# Changes to a minibinder against a Bacillus RNase A-like domain

The target is an RNase A-like domain-containing protein from Bacillus, possibly just one domain of it. The binder has 65 residues, forming two helices and a C-terminal loop.

Target sequence: VPGGGLGAHEARGGHLLERHVGKTDEELLQRLESDTRITGASTFTDRATAENIANNVLNNPRNQELIQNWLNNSRNNRPLALPYSGNEIIGRGIQRGSTTIEEMTNAKIILKKDANGKFILTGYPN

Starting binder: SEEKERLRRLFEAEAREVYREYSRMMKKAKDKGERREVKEWFDAEIDKLFDKYDIEDPEPYYGYA

Co-folded model of the target and the binder:
């Protein structure tokens, strides 16, 4: 994963590994109960899957163009959300208001920028 | 600043209405495709509110954050 790997992004303040990798059904449900602002809770199947998706998103030439434009726009300090679409199950999750765990093939990788550049803030199947 | 705080409070008031509509739509959704459409609608609406109120730290409001 560009930027020194998912662990390096996490050390900069990201939450992908902490919140969205290898979580149990109980952990997903507990997160939904404890955080009233989120519309769902999800997890990549494992770290290898999360790394594969992050690599795919960050090495995509179209996304690289979007990232560069975002970095060059000093007036836009909002996180950048980059979608991933696929045909393979890469994780699972639950929507607020549902009792059903759903298998997921899509994801988002969300970048944040600071004085030291960009890093992966979070990412999750959805 | 006091203006940024005022804008955040206005954002939160409108966001509550979007959350209510999301809940209503998700209860009515019958399959995975309809739920996906509701999620896409929600993301688009929240993005509009980020722009409207110039929200600088939207992290708590990104769906599954």
């Amino acid at each position: 994963v560009p930027g020194g790997g998912l662990g390096a992004h996490e050390a900069r303040g990201g939450h992908l590994l902490e919140r969205h990798v290898g979580k149990t059904d109980e952990e997903l449900l507990q997160r939904l109960e404890s955080d009233t602002r989120i519309t769902g809770a999800s997890t990549f199947t494992d770290r290898a899957t999360a790394e594969n998706i992050a690599n795919n998103v960050l090495n995509n030439p179209r996304n690289q163009e979007l990232i560069q434009n975002w970095l060059n726009n000093s007036r836009n300090n909002r996180p950048l959300a980059l979608p991933y679409s696929g045909n393979e199950i890469i994780g699972r999750g639950i929507q607020r208001g549902s009792t059903t765990i759903e298998e997921m093939t899509n994801a988002k990788i969300i970048l944040k920028k600071d004085a030291n550049g960009k890093f992966i803030l979070t990412g999750y199947p959805n | 600043s006091e203006e940024k705080e005022r804008l955040r409070r206005l954002f939160e008031a409108e966001a509550r209405e979007v959350y209510r509509e999301y809940s209503r739509m998700m209860k009515k959704a019958k399959d995975k495709g309809e739920r996906r459409e509701v999620k896409e609608w929600f993301d688009a609406e929240i993005d509009k509110l980020f722009d409207k109120y110039d929200i600088e730290d939207p992290e708590p409001y990104y769906g599954y954050a």

All structures and binding outcomes here are computed, and none is measured at the bench.

The binder's first helix lies against the target's Arg37, Thr39 and Gln95, while its second forms salt bridges with the target's Arg78, Glu102 and Lys108. The loop runs past the target's Pro79 and ends against its strands. Each candidate is compared with the template, the best design so far.

## Y19W, Y22S and Y64W

Binder Tyr19 and Tyr22 hydrogen-bond to the backbone of the target's Arg37 and Thr39, respectively. Binder Tyr64 covers the target's strands and hydrogen-bonds to its Gln95.

The candidate comes out about level in the prediction, so the template stays. Those side-chain bonds vanish and Ser22 only grazes target Thr39, but Trp64 packs against target Gln95 and Met104. Added packing may offset the lost bonds.

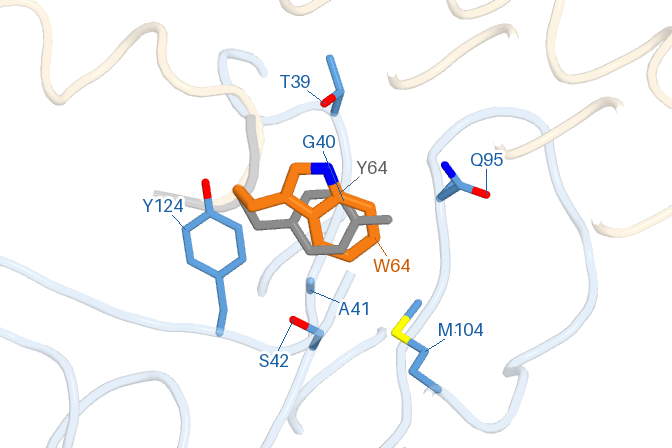
Y64W among target residues including Ser42, Gln95, Met104 and Tyr124, with the old side chain gray, the new one orange and the target's residues blue. Each close-up shows one of several predicted models, with close polar atoms joined by dashes; the text counts only contacts that most of the models share.

## R20A

Binder Arg20, in the first helix, has no steady contact with the target.

The prediction is essentially unchanged, and the template is kept. A level result suits a position outside the interface, although this candidate's placement on the target is uncertain.

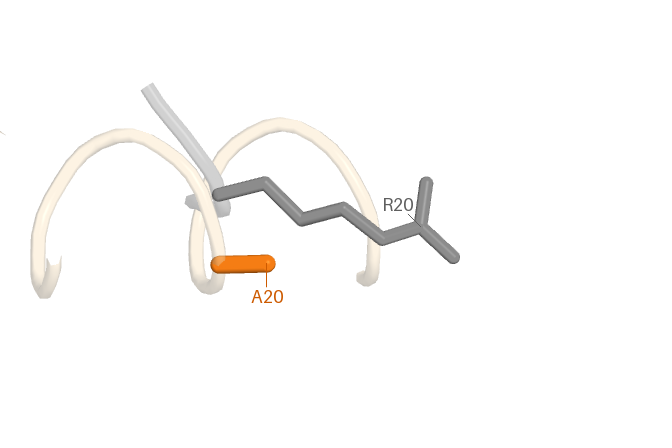
R20A, with no target residue near enough to draw.

## Y62W

In the binder's loop, Tyr62 packs against the target's Pro79 and Ile110 and hydrogen-bonds to the Pro79 backbone.

This candidate comes out ahead in the prediction and becomes the template. Trp62 gives up that bond but keeps the packing, reaches target Ala81, and bonds through its backbone to target Tyr124. Covering this nonpolar patch probably matters more than keeping a hydroxyl here.

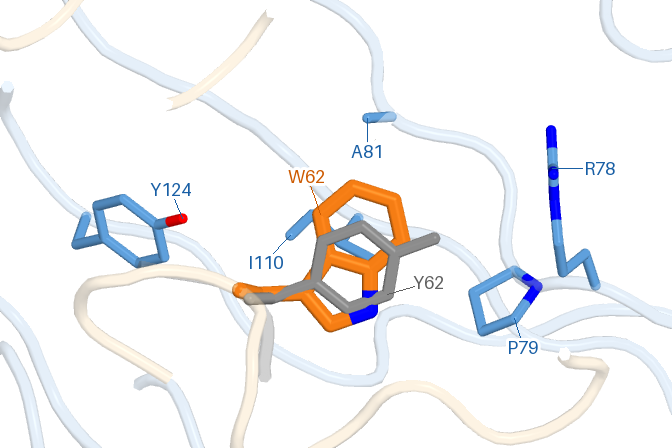
Y62W beside target Pro79, Ala81, Ile110 and Tyr124.

## K27L, G63S and Y64R

Binder Lys27 rests on target Gly97, binder Gly63 makes backbone hydrogen bonds with target Thr39, and Tyr64 follows it onto the strands.

The prediction puts the candidate far behind, with no reliable placement. Serine may crowd a tight backbone contact, and arginine brings a flexible, charged chain where a ring lay, but the changes cannot be judged separately.

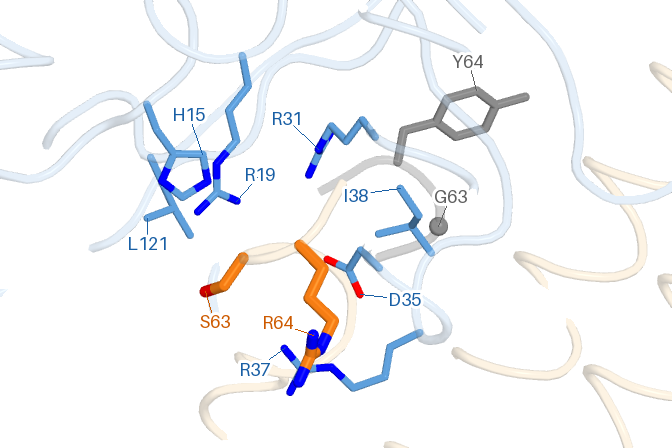
Y64R and G63S, laid onto the earlier design's pose, near target His15, Arg19, Arg31 and Arg37.

## K32R

From the second helix, binder Lys32 hydrogen-bonds to the backbone of target Glu103.

The candidate comes out behind, and the model cannot place it with confidence. Arginine keeps the charge, so its broader tip may simply fit this backbone site less well than lysine's amine.

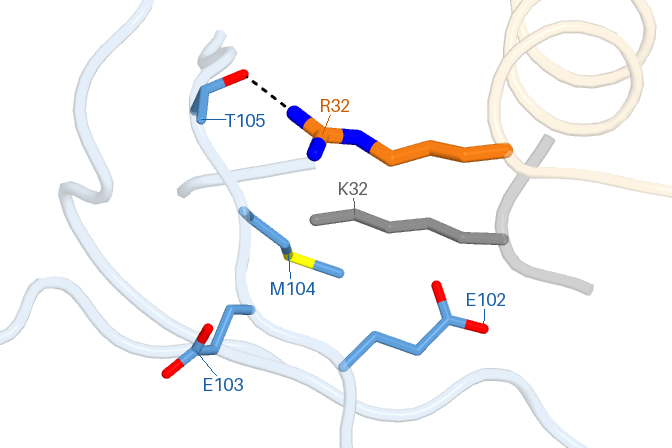
K32R near target Glu102, Glu103 and Met104.

## R35Q and I55K

Binder Arg35 forms a salt bridge with target Glu102, while binder Ile55 only brushes target Arg78.

In the prediction the pair falls behind, and its pose is unsettled. Glutamine cannot supply the salt bridge, and lysine puts positive charge near an arginine; either could be responsible.

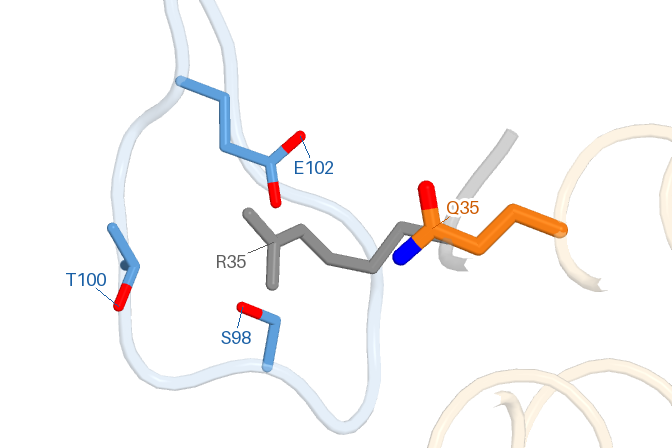
R35Q near target Ser98, Thr100 and Glu102.

## I55V, P58T and Y61L

Binder Pro58 packs against target Pro79. The binder's Ile55 and Tyr61 make only glancing contact with the target's Arg78 and Arg37, respectively.

This candidate also comes out behind, without a dependable pose. The loop's shape may be disturbed, but the contacts do not single out a cause.

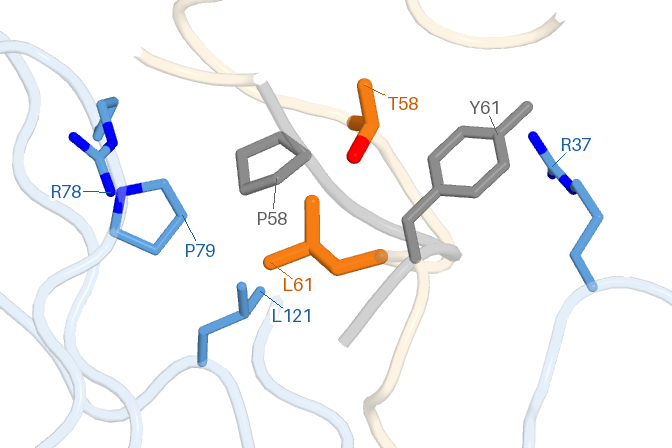
P58T and Y61L near target Arg37, Arg78, Pro79 and Leu121.

## F42L, E56K and Y64F

Binder Phe42 packs on target Thr39, binder Glu56 skims the target's Asn77 to Pro79, and binder Tyr64 hydrogen-bonds to target Gln95.

The candidate lands far behind in the prediction, and its position is unresolved. It loses a ring and a hydroxyl, and reverses a charge near target Arg78. These costs may add up.

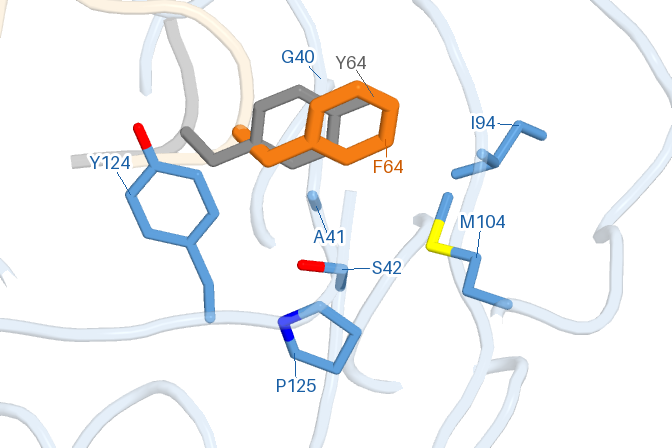
Y64F among target residues including Ser42, Met104 and Tyr124.

## M26I, P58A and Y64F

Binder Met26 lies against target Gln95, and binder Pro58 against target Pro79. Tyr64 again starts with its bond to Gln95.

The prediction places this combination behind, with no clear pose. It shares the missing Tyr64 hydroxyl with the previous candidate, which suggests a common cause without proving one.

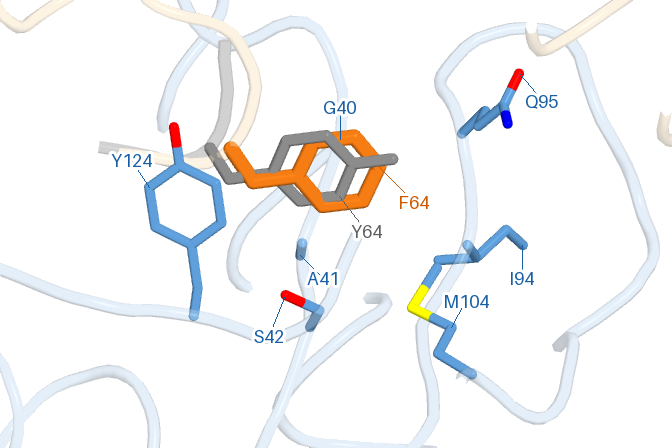
Y64F near target Ser42, Gln95, Met104 and Tyr124.

## P60A, G63A and A65L

Binder Pro60 packs on target Arg37. The backbone of binder Gly63 bonds to target Thr39, and that of the terminal Ala65 to target His15 and Thr122.

The candidate comes out far behind and cannot be reliably positioned. Added bulk at positions 63 and 65 may keep the loop's backbone from its partners, while losing proline may loosen it.

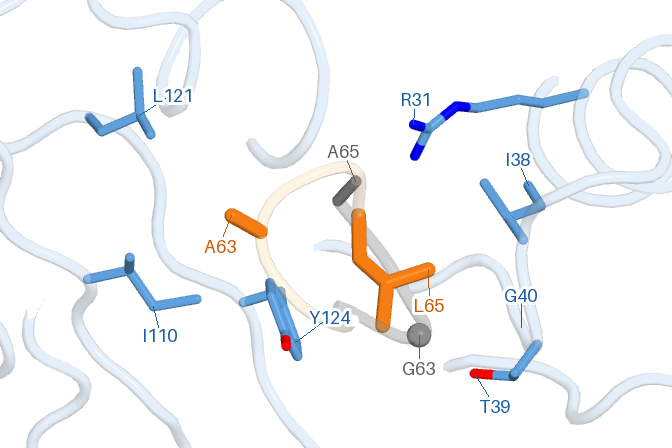
A65L and G63A near target Arg31, Thr39, Leu121 and Tyr124.

## Y64F

Here binder Tyr64 changes alone. Its ring packs on the target's Gly40, Ala41, Ser42, Tyr124 and Asn126, and its hydroxyl bonds to target Gln95.

Phenylalanine comes out behind in the prediction, with an uncertain pose. Only the hydroxyl is removed, so its bond probably helps seat the ring. Tryptophan, level earlier alongside other changes, may compensate with a larger surface.

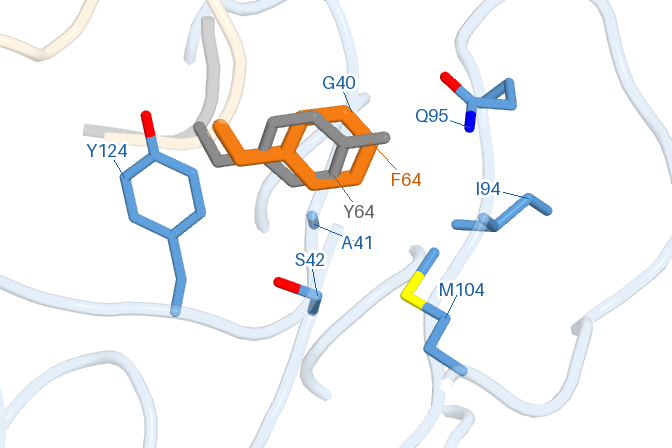
Y64F beside target Gly40, Ser42, Gln95 and Tyr124.

## F42L

Binder Phe42, which rests on target Thr39 from the second helix, also changes alone.

The candidate falls behind, and no pose is trustworthy. Leucine is still hydrophobic, so the likelier loss is the flat shape of a ring against the threonine.

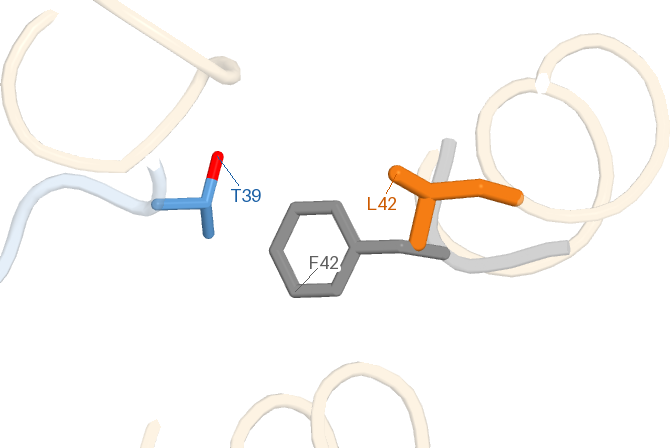
F42L beside target Thr39.

## Y22F, S23T and A65P

Binder Tyr22 now simply packs on target Thr39, and binder Ser23 lightly touches target Arg96 and Gly97. The backbone of binder Ala65 bonds to target His15 and Thr122.

Together these changes come out ahead in the prediction and are carried forward. Phe22 extends to target Arg96, while Thr23 stays peripheral. Pro65 packs on target Gly40 and Tyr124 and bonds through its backbone to target His20. The extra packing may outweigh contacts lost at binder Trp62 and Gly63, though no single change can take the credit.

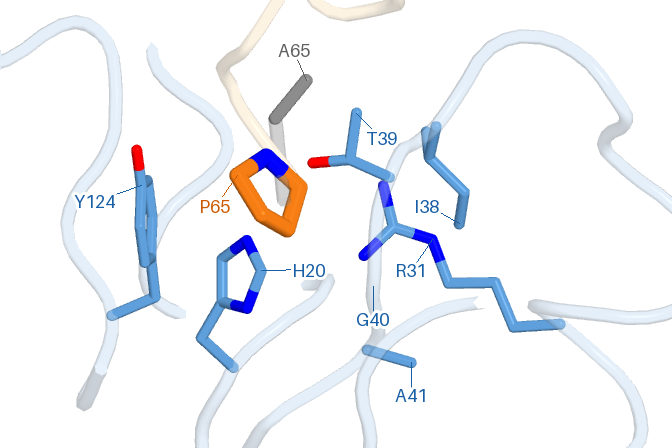
A65P near target His20, Arg31, Gly40 and Tyr124.

## E17R, P58A and P65V

Binder Glu17 has no lasting target contact. Binder Pro58 packs on target Pro79, and Pro65 on target Gly40 and Tyr124.

The candidate comes out roughly even, leaving the template in place. Arg17 finds no partner, and both proline contacts go, although Val65 keeps the bond to target His20. A new backbone bond between binder Glu56 and target Arg78 may compensate. Neither proline appears essential.

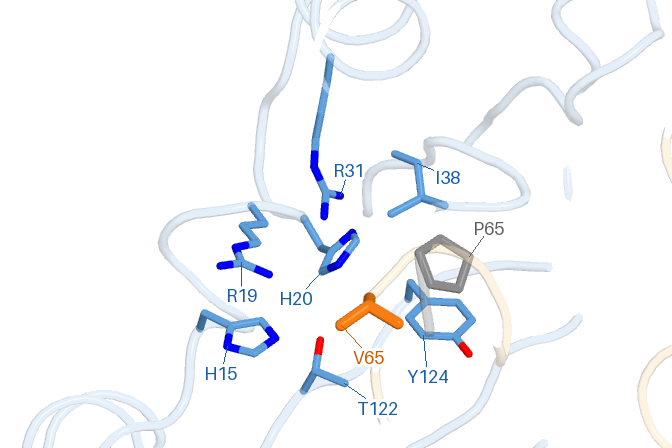
P65V near target His15, Arg19, His20 and Tyr124.

## R35Q, D43A and D51N

The binder's Arg35, Asp43 and Asp51 form salt bridges with the target's Glu102, Lys108 and Arg78, respectively.

With all of them neutralized, the candidate comes out far behind in the prediction and has no convincing pose. Complementary charges probably hold the second helix in register, though each bridge's share is unknown.

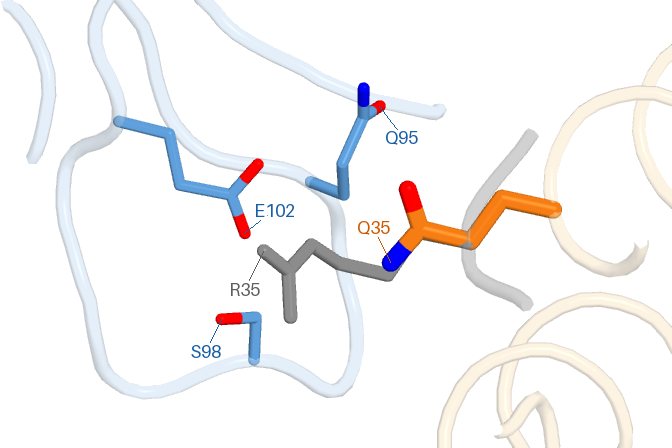
R35Q near target Gln95, Ser98 and Glu102.

## Y19N and P65A

Binder Tyr19 packs on target Arg37 and Thr39 and hydrogen-bonds to the Arg37 backbone. Binder Pro65 sits against target Gly40 and Tyr124.

The prediction puts this candidate ahead, making it the template. Asn19 keeps the hydrogen bond with less bulk, and the restored Ala65 bonds through its backbone to target Arg19 and His20. The binder's Phe22, Thr23 and Met26 gain packing on the target's Gln95, Arg96 and Ser98, so the first helix may be settling closer there.

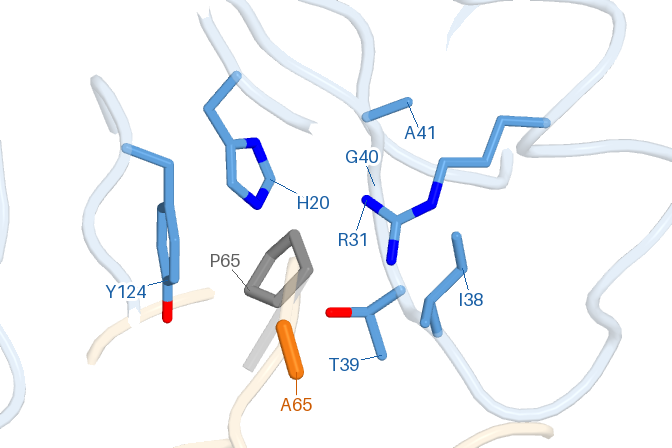
P65A near target His20, Arg31, Gly40 and Tyr124.

## M26I, F42H and W62L

Binder Met26 covers the target's Gln95 to Ser98, and binder Phe42 meets target Thr39. Binder Trp62 packs on target Pro79, Ala81 and Ile110.

This candidate comes out ahead, and all three changes are kept. Ile26 and His42 hold their predecessors' contacts, with histidine preserving a flat ring. Leu62 packs only on Pro79 but retains the backbone bond to target Tyr124. The binder's Gly63, Tyr64 and Ala65 gain backbone bonds to the target's Thr39, Tyr124 and Thr122, although Tyr64 loses its bond to target His20. A better-seated loop may explain the gain.

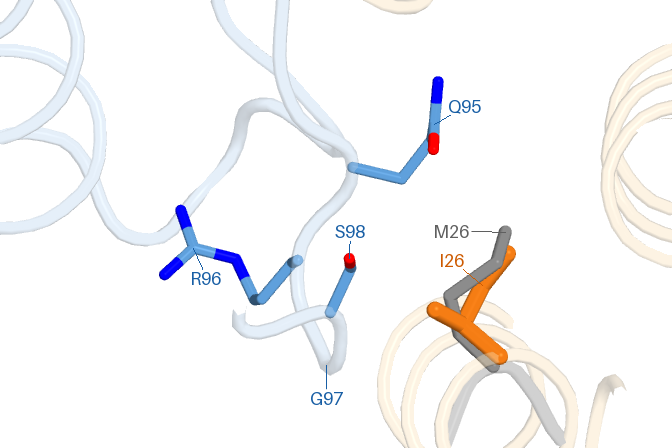
M26I beside target Gln95, Arg96, Gly97 and Ser98.

## K32L

Binder Lys32 packs along target Glu102 and hydrogen-bonds to the backbone of target Glu103.

The candidate comes out behind in the prediction and is dropped. Leu32 scarcely reaches Glu102 and cannot make the bond, and binder Tyr64 loses its bond to target Gln95. Since arginine also falls behind, this site seems to need lysine's particular reach and amine.

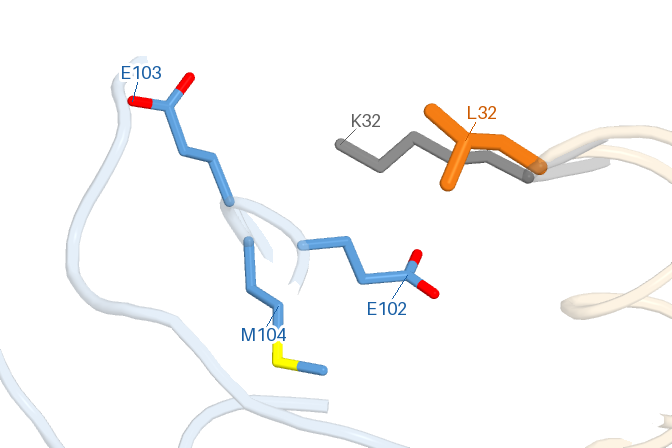
K32L near target Glu102, Glu103 and Met104.

## What the target wants from a binder

The best design carries Y19N, Y22F, S23T, M26I, F42H and Y62L relative to the start. It comes out far ahead of the starting design in predicted binding, with a confidently modelled interface.

Final binder: SEEKERLRRLFEAEAREVNREFTRMIKKAKDKGERREVKEWHDAEIDKLFDKYDIEDPEPYLGYA

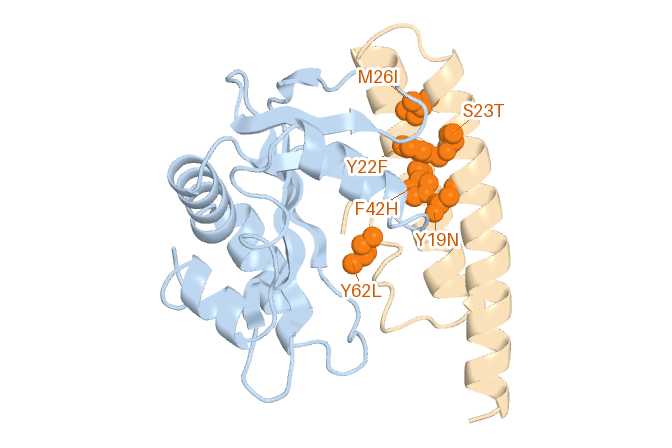
The final complex, with the target pale blue, the binder pale orange and side chains that differ from the start as orange spheres.

The predictions favor a binder loop that presents its backbone to the target's Thr39, Arg31, Thr122 and Tyr124. That means glycine at binder position 63, tyrosine at 64 to cover the strands and bond to target Gln95, and a compact residue at 65. Position 62 suits a hydrophobic side chain against target Pro79.

On the binder's helices, they favor Lys32 at the target's Glu103 backbone, with Arg35, Asp43 and Asp51 opposite the target's Glu102, Lys108 and Arg78. A flat ring at binder position 42 suits target Thr39. Nonpolar residues at binder positions 22 and 26 and a hydrogen-bond donor at 19 also fit, though these are tested only in combinations.

The clearest things to avoid in the modelled binder are arginine or leucine at 32, leucine at 42, phenylalanine at 64, and neutralizing the second helix's salt bridges together. Any side chain at 63 is also suspect, since both candidates carrying one fall far behind, albeit with other changes.